The target is a DUF4844 domain-containing protein from Caulobacteraceae.

Target sequence: MESYLIDPPADVIQRLDDLLATPKFAADGVLYSGIGDQVAREAAEAIVNAAIAKVRDIIGEPTNSTTVLEIFKAGLQRLDLMDTEDRERAACHIEEIMDCIGLESSQGLLNAFVYGFDVSDLAP

Starting binder sequence: QSPSQQMFSDLFNRLEELLELARAGEITEEEKAAYERGLKRIRAFAAPNETEYLARLAMYERAWKEAMGQ

This is the structural model for those sequences.
């Protein structure tokens, strides 16, 4: 992964706090049905919220892109058993964190997380 | 075509449709937002070694600036 310093917006802390307050993995009333079991939904939400909090803790100082991507990778590994629909929603939540802090590329992490289960992608 | 390749194909096709609307002066504010979200999605998902996708993304970024009068 390529390392460079993130250049966050001036209001990055407020953006991250707003994102922490937003429900994760809830039904959106359009296509995403949400994680129906409340205990499971809250557990998945806690994993995303922990990633947001860790980013929030470091983004006030000069922060390398690879440090943030390692935080995302650790969180997504805890979500490794999700089905495709929930994986796509988790990736959307990570994209929202990226947008808050001005990180434009996951350097292939999101693609691998969402599509790494595809049988055609696993073929030698 | 893999599901990942299909996602990129769909995103680029949608960008082309929206760019045509912008050039014709027929694009809505929601459609402008959809274009900008599409650019961000492609950049977020594309790996650094996917140089063809990144080159296409750059073309749509430049075309958008021109269409929006920037």
């Amino acid at each position: 992964m390529e390392s460079y310093l993130i250049d966050p917006p001036a209001d990055v802390i407020q953006r991250l706090d707003d994102l922490l307050a937003t429900p994760k993995f809830a039904a959106d009333g359009v296509l995403y049905s949400g994680i129906g079991d409340q205990v499971a939904r809250e557990a998945a939400e806690a994993i995303v919220n922990a990633a947001i909090a860790k980013v929030r803790d470091i983004i006030g100082e000069p922060t390398n892109s690879t440090t943030v991507l390692e935080i995302f990778k650790a969180g997504l590994q805890r979500l490794d058993l999700m089905d495709t629909e929930d994986r796509e929603r988790a990736a959307c939540h990570i994209e929202e964190i990226m947008d808050c802090i001005g990180l434009e590329s996951s350097q292939g992490l999101l693609n691998a997380f969402v599509y790494g289960f595809d049988v055609s992608d696993l073929a030698p | 075509q893999s599901p990942s390749q299909q996602m990129f194909s769909d995103l680029f096709n949608r960008l082309e449709e929206l760019l045509e609307l912008a050039r014709a002066g027929e694009i809505t504010e929601e459609e402008k937002a959809a274009y900008e979200r599409g650019l961000k999605r492609i950049r977020a998902f594309a790996a650094p070694n996917e140089t063809e996708y990144l080159a296409r993304l750059a073309m749509y970024e430049r075309a958008w600036k021109e269409a929006m009068g920037q």

All the structures here are models of the target with the binder, and every binding outcome is a prediction drawn from them, not a measurement.

Binding after A46Q is predicted to be much weaker than in the starting design. The binder's Ala46 lies in the loop after helix 2, where it just grazes the target's Ser105 and Gly108. With glutamine there, the model cannot place the binder reliably. My inference is that the two backbones run too close together here to leave room for a long side chain.

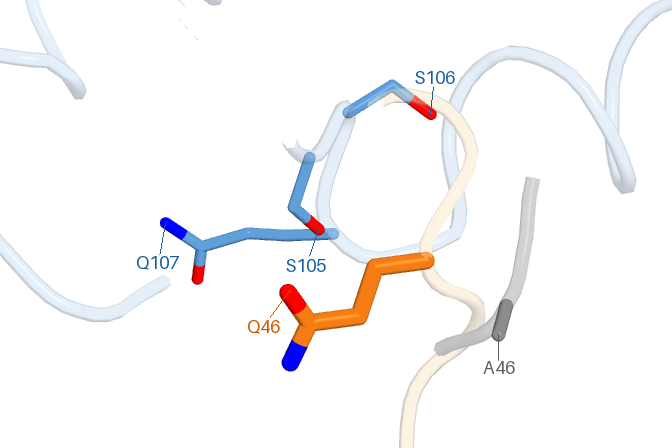
A46Q laid onto the starting pose near the target's Ser105, Ser106 and Gln107, with the old side chain in gray, the new one in orange and target residues in blue. The close-ups each come from a single predicted structure, whose polar contacts are dashed; a bond that most other predictions lack is treated as absent in the text.

The R43N variant's engagement with the target likely fades sharply. Arg43, on binder helix 2, rests against the target's Glu104, and the asparagine variant has no dependable docking. Arginine offers a long aliphatic stem and a positive charge beside an acidic residue. Asparagine gives up both, and either loss could matter, although the starting model shows packing here and no salt bridge.

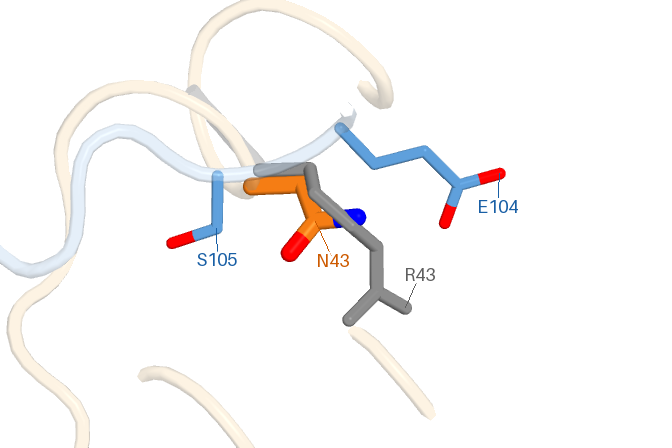
R43N beside the target's Glu104 and Ser105.

The interface of M7L + F45M is likely far worse than that of the running best, still the starting design. Met7 on binder helix 1 leans on the target's Tyr115, while Phe45 on helix 2 sits among the target's Glu95, Leu110, Asn111, Val114 and Tyr115. The variant's placement is uncertain. I suspect a flexible methionine fills that largely hydrophobic site less well than a rigid ring, but both substitutions alter a neighbor of Tyr115, so I cannot separate them.

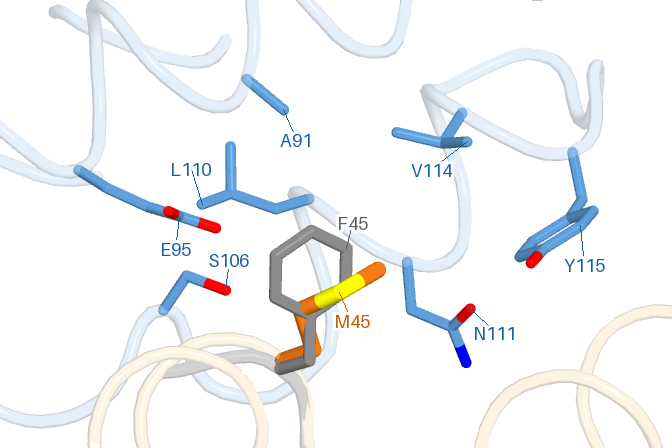
F45M among the target's Glu95, Leu110, Asn111, Val114 and Tyr115.

Here's the takeaway for R41K + F45L + A47L: predicted binding deteriorates badly. Arg41 on binder helix 2 makes a salt bridge with the target's Glu95, and the binder's loop residue Ala47 brushes the target's Gln107 and Gly108. Lysine keeps the charge but loses the forked guanidinium group, while leucine removes the ring at 45 and adds bulk at 47. No convincing complex emerges to tell us which matters.

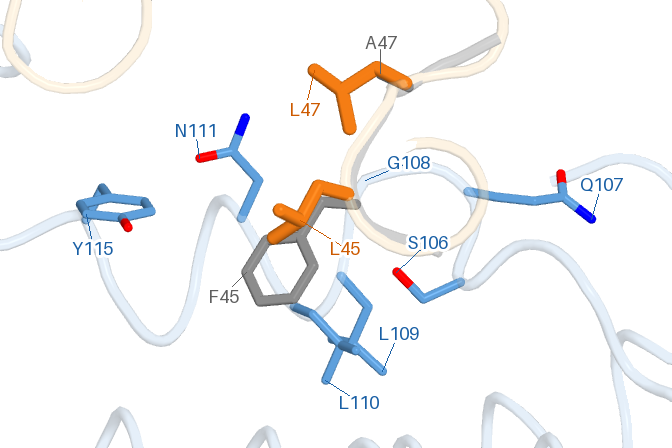
F45L and A47L laid onto the earlier pose near the target's Gln107, Gly108, Leu110, Asn111 and Tyr115.

Binding after S2L + A44G + A47S is expected to be far weaker. The binder's Ser2 has no lasting contact and Ala47 only a marginal one, but the backbone of Ala44 hydrogen-bonds to the target's Glu104 and Ser106. Glycine could in principle make the same bonds, yet the binder finds no settled position. Extra flexibility at the end of helix 2 may be responsible, though the other two substitutions could contribute.

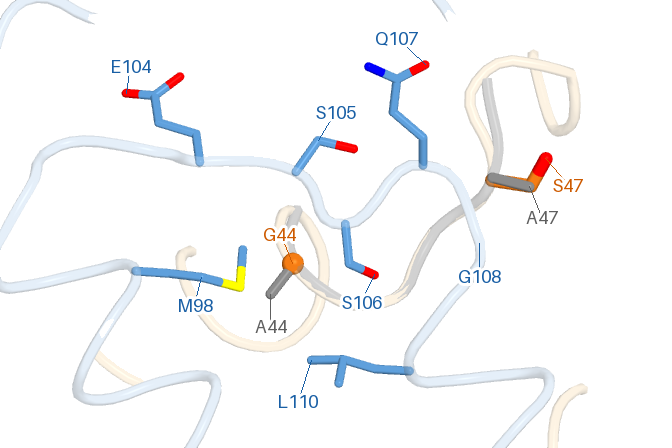
A44G and A47S laid onto the earlier pose along the target's loop from Glu104 to Gly108.

The F45L + A47L variant's hold on the target likely falls away steeply, and again its pose cannot be trusted. The binder keeps Arg41 this time, so the two leucines do the damage without any help from R41K. Losing the broad contact of the Phe45 ring seems the likelier cause, but a branched side chain at 47 might also crowd the target's loop.

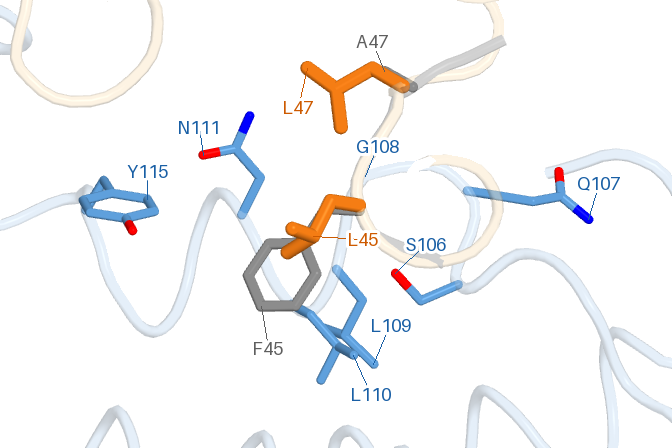
F45L and A47L laid onto the earlier pose beside the target's Gln107, Gly108, Leu110 and Tyr115.

The interface of A47H is likely better than that of the running best. Where the binder's alanine hardly reached the target's Gln107 and Gly108, histidine lies against both. Glycine leaves its backbone exposed, which probably makes a good resting surface for a flat ring. A47H is carried forward in the new running best.

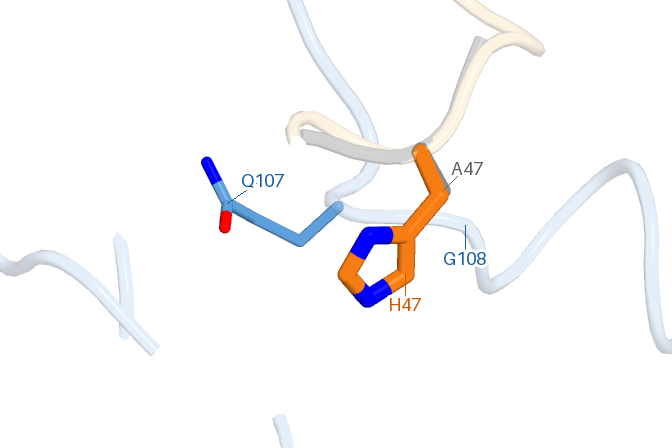
A47H against the target's Gln107 and Gly108.

For S9N + E50Q, the takeaway is that predicted binding improves. Position 9 on binder helix 1 stays clear of the target before and after. In the binder's loop, Glu50 had no stable partner, whereas Gln50 hydrogen-bonds to the target's Asn111 and contacts Phe117 and Leu122. The binder's His47 trades the target's Gln107 for Phe117 and Val119, and its Asn49 also reaches Val119. A neutral amide plausibly suits this hydrophobic patch of an acidic target better than a carboxylate does, although E50Q is not tested alone. Both substitutions join the running best.

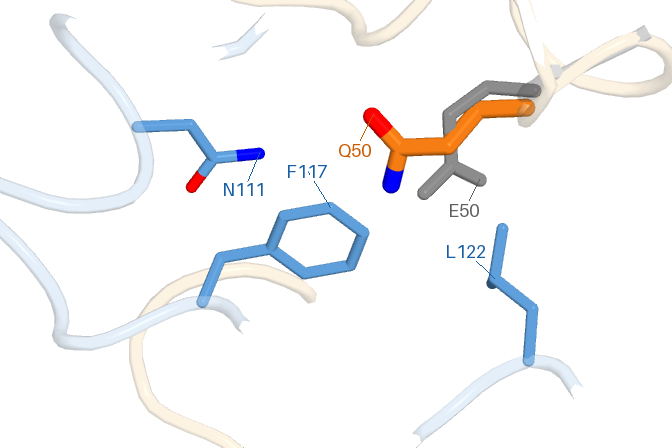
E50Q with the target's Asn111, Phe117 and Leu122.

Binding after R41M is predicted to be much weaker. The binder's methionine still touches the target's Glu95 and adds Cys92, but the salt bridge is gone. The binder's Phe45 loses the target's Glu95 and Tyr115 while picking up Ala91, and His47 loses Phe117; a new contact from the binder's Lys40 to the target's Asp99 does not compensate. I read the salt bridge as helping to position helix 2 so that Phe45 seats properly.

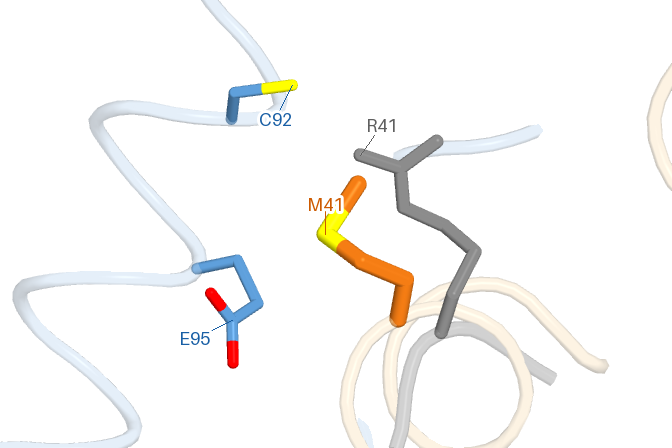
R41M next to the target's Cys92 and Glu95.

The F8W + A44K + N49D variant's engagement with the target likely drops a long way. The binder's Lys44 keeps the backbone hydrogen bonds, contacts the target's Met98 and forms salt bridges with Glu95 and Asp99. However, Arg41 stops packing against the target's Glu95, Phe45 loses Val114, and His47 loses Phe117. Trp8 on helix 1 merely skims the target's Asn111 and Asp121, much as Phe8 skimmed Asn111, and Asp49 gives up Val119 for a faint touch on Leu122. Lys44 may compete with Arg41, though no single substitution can be blamed. New salt bridges evidently do not guarantee a better design.

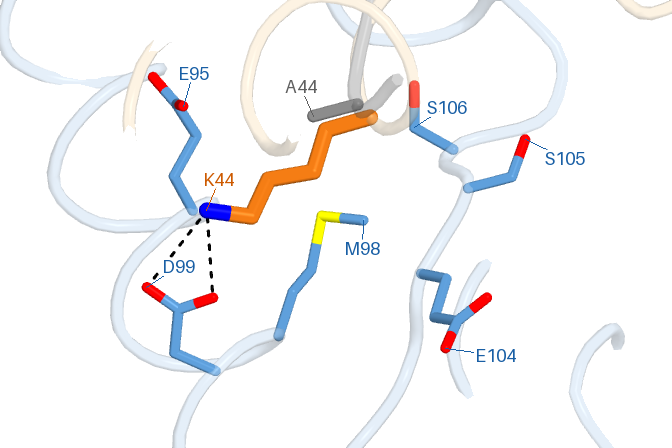
A44K with the target's Glu95, Met98, Asp99, Glu104 and Ser106.

The interface of F8Y + F45E is likely much worse than that of the running best, and the model offers no credible docking. Tyr8 adds a hydroxyl at a binder position that scarcely meets the target. Glu45 is the more obvious suspect, since it would put a negative charge among the target's Leu110, Val114 and Tyr115, right beside Glu95.

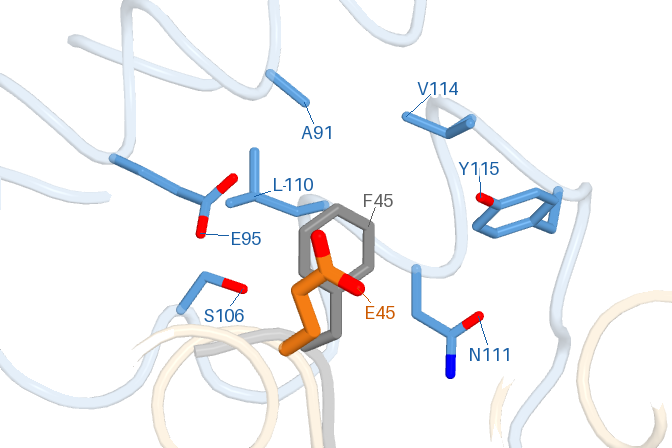
F45E laid onto the earlier pose among the target's Glu95, Leu110, Val114 and Tyr115.

With A44K + P48S + Q50I, predicted binding deteriorates severely. The binder's Pro48 had stiffened the loop and rested on the target's Gln107, and isoleucine cannot make the side-chain hydrogen bond from Gln50 to the target's Asn111. The variant is not placed with any certainty. This is another poor result with Lys44, but the two loop substitutions could equally account for it.

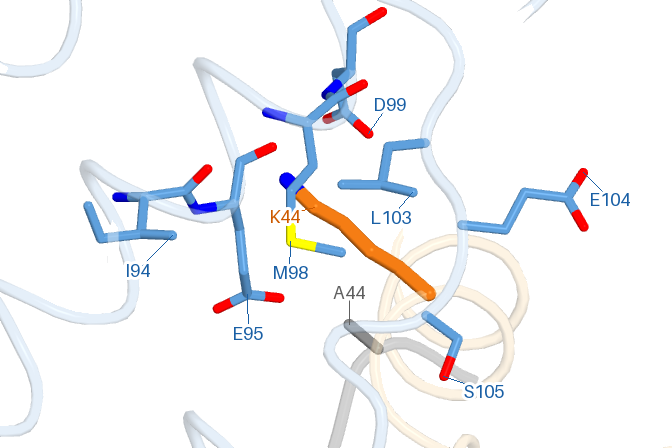
A44K laid onto the earlier pose near the target's Glu95, Met98, Asp99 and Glu104.

Binding after S2T + R37K + R56L is expected to be about the same. These binder positions lie at the N-terminus, on helix 2 and on helix 3, and none makes a persistent contact with the target before or after. That fits their apparent tolerance, and the running best is unchanged.

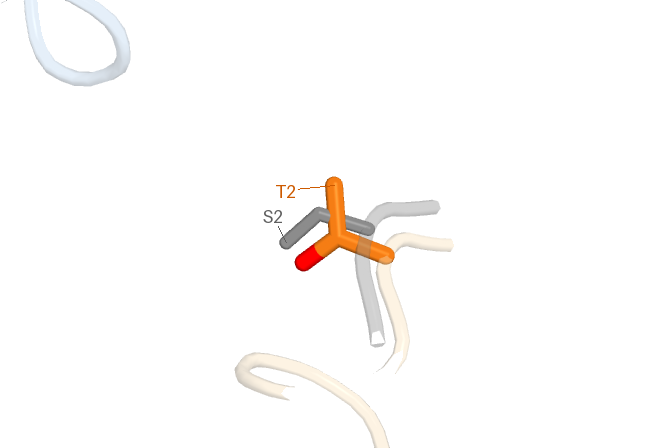
S2T, with no target residue near enough to be drawn.

The R41K + F45L + A46S variant's engagement likely weakens greatly, leaving its position on the target unresolved. It alters the binder's partner for the target's Glu95, removes the ring beside Val114 and Tyr115, and adds a hydroxyl at the close approach to Ser105 and Gly108. Leu45 now fares poorly without Leu47, which strengthens my suspicion of it without proving the case.

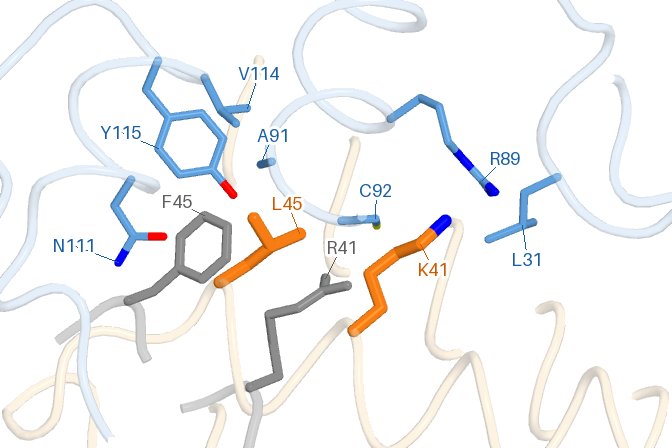
F45L and R41K near the target's Ala91, Cys92, Asn111, Val114 and Tyr115.

The interface of S4A is likely worse than that of the running best, though the drop is not as severe. Ser4 on binder helix 1 hydrogen-bonds to the target's Asn111 and lies against Tyr115. Alanine keeps the packing but loses the bond, and the binder's His47 and Asn49 both let go of the target's Val119. One hydroxyl therefore appears to help steady the surrounding interface.

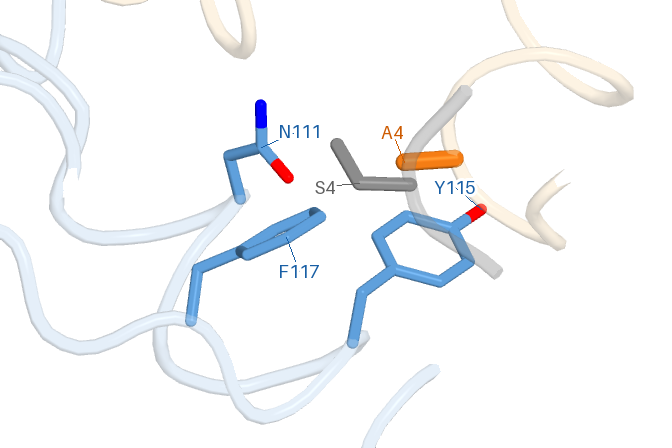
S4A beside the target's Asn111, Tyr115 and Phe117.

The takeaway for A44N + F45L is that predicted binding suffers heavily. These adjacent binder residues supply the backbone bonds to the target's Glu104 and Ser106 and the main hydrophobic contact, and changing both leaves no reliable complex. Asparagine favors a helix less than alanine does, but Leu45 has accompanied large losses before, so its effect is unclear.

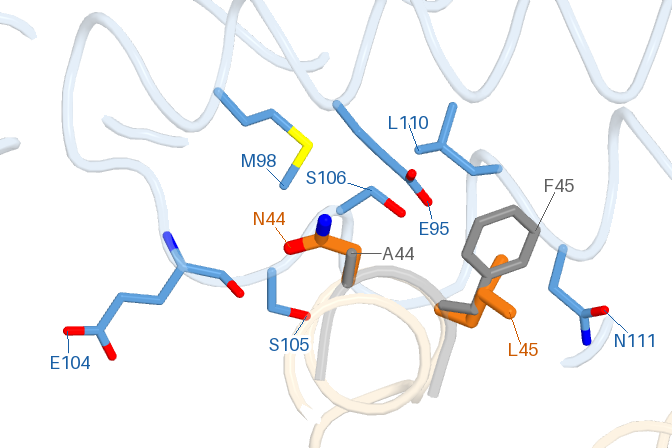
A44N and F45L near the target's Glu95, Glu104, Ser106, Leu110 and Asn111.

Binding after M7L + R41K + A44I is predicted to be far weaker, with no well-defined pose. All three binder positions had contacts: Met7 with the target's Tyr115, Arg41 with Glu95, and Ala44 with Glu104 and Ser106. A beta-branched isoleucine could hinder the close backbone pairing at 44, although the two conservative-looking substitutions have also appeared only in poor designs.

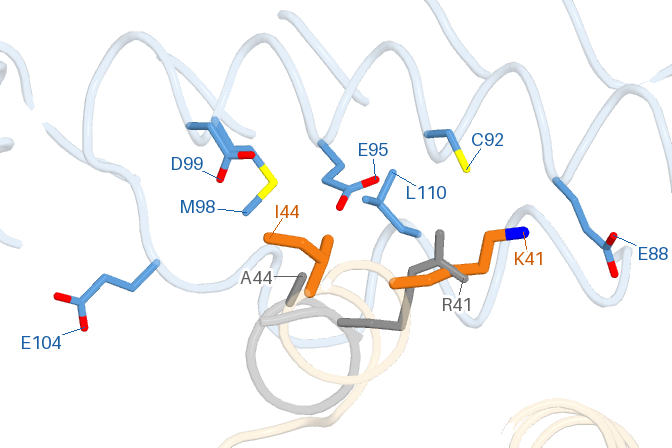
A44I and R41K near the target's Cys92, Glu95, Met98, Asp99 and Glu104.

The F8Y + Q50R variant's engagement with the target likely fades markedly, and its docking is doubtful. Arginine may be too long, or too charged, for the spot the binder's Gln50 occupies by the target's Asn111, Phe117 and Leu122. Tyr8 is also present, however, as it was alongside Glu45, so I cannot assume that it is harmless.

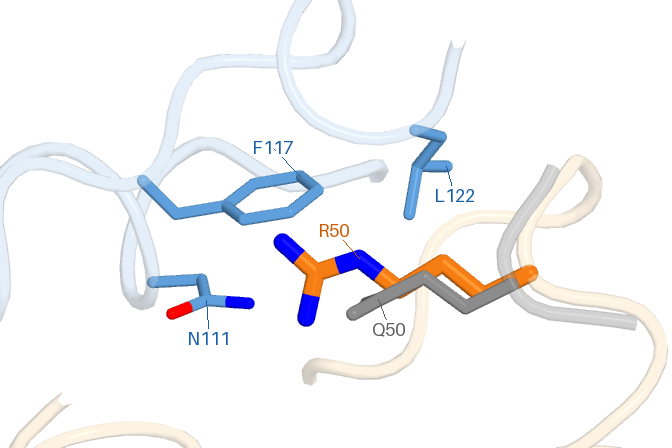
Q50R laid onto the earlier pose by the target's Asn111, Phe117 and Leu122.

The interface of H47Y + N49E + R62Q is likely better than that of the running best. The binder's Tyr47 keeps the target's Gly108 and Phe117, drops Val119, and adds Asn111 and Leu122. Glu49 exchanges Val119 for a glancing contact with Leu122, and position 62 on helix 3 remains out of contact. Gln50 gives up its three earlier partners and hydrogen-bonds to the backbone of the target's Asp121. The binder's Ser2 also gains a hydrogen bond to Asp121, and the Phe45 backbone gains one to the target's Asn111. The larger ring plausibly takes over the patch Gln50 had covered, though the three substitutions are not separated. All are carried forward.

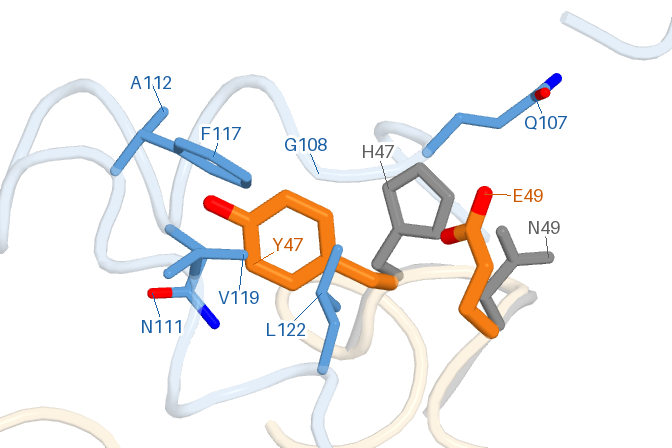
H47Y and N49E with the target's Gly108, Asn111, Phe117, Val119 and Leu122.

That design is the best overall. It differs from the start by S9N + A47Y + N49E + E50Q + R62Q, has a confidently modeled interface, and is predicted to bind far better.

Final binder sequence: QSPSQQMFNDLFNRLEELLELARAGEITEEEKAAYERGLKRIRAFAYPEQTEYLARLAMYEQAWKEAMGQ

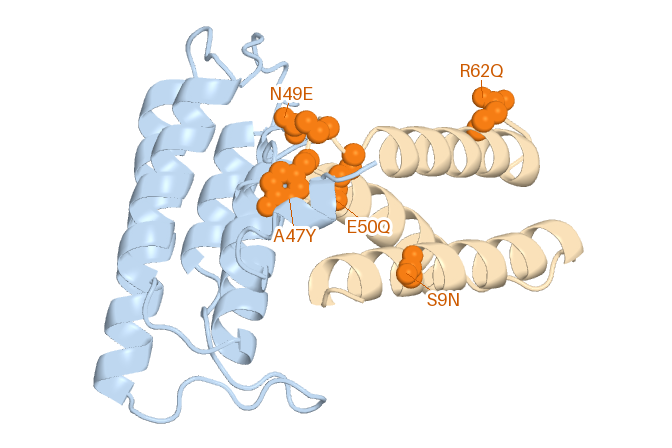
The whole final complex, with the target in pale blue, the binder in pale orange and the side chains that differ from the start as orange spheres.

For this target, the predictions favor keeping the end of binder helix 2 intact: Arg41 for the salt bridge to the target's Glu95, Arg43 against Glu104, Ala44 pairing its backbone with Glu104 and Ser106, and Phe45 in the site lined by Leu110, Val114 and Tyr115. Every design that replaces Ala44 or Phe45 does much worse, although always with other substitutions present. On helix 1, they favor the Ser4 hydroxyl for the target's Asn111, with Pro3 and Met7 retained against Tyr115.

The predicted gains come with changes in the binder's loop after helix 2. There the models favor a small residue at 46, a flat ring at 47 lying over the target's Gly108 and reaching Phe117 and Leu122, the original Pro48, and a neutral hydrogen-bonding amide at 50. Positions 37 and 56 appear tolerant. They argue against lengthening position 46, removing either interface arginine, giving up the ring at 45, or adding salt bridges at the expense of existing packing.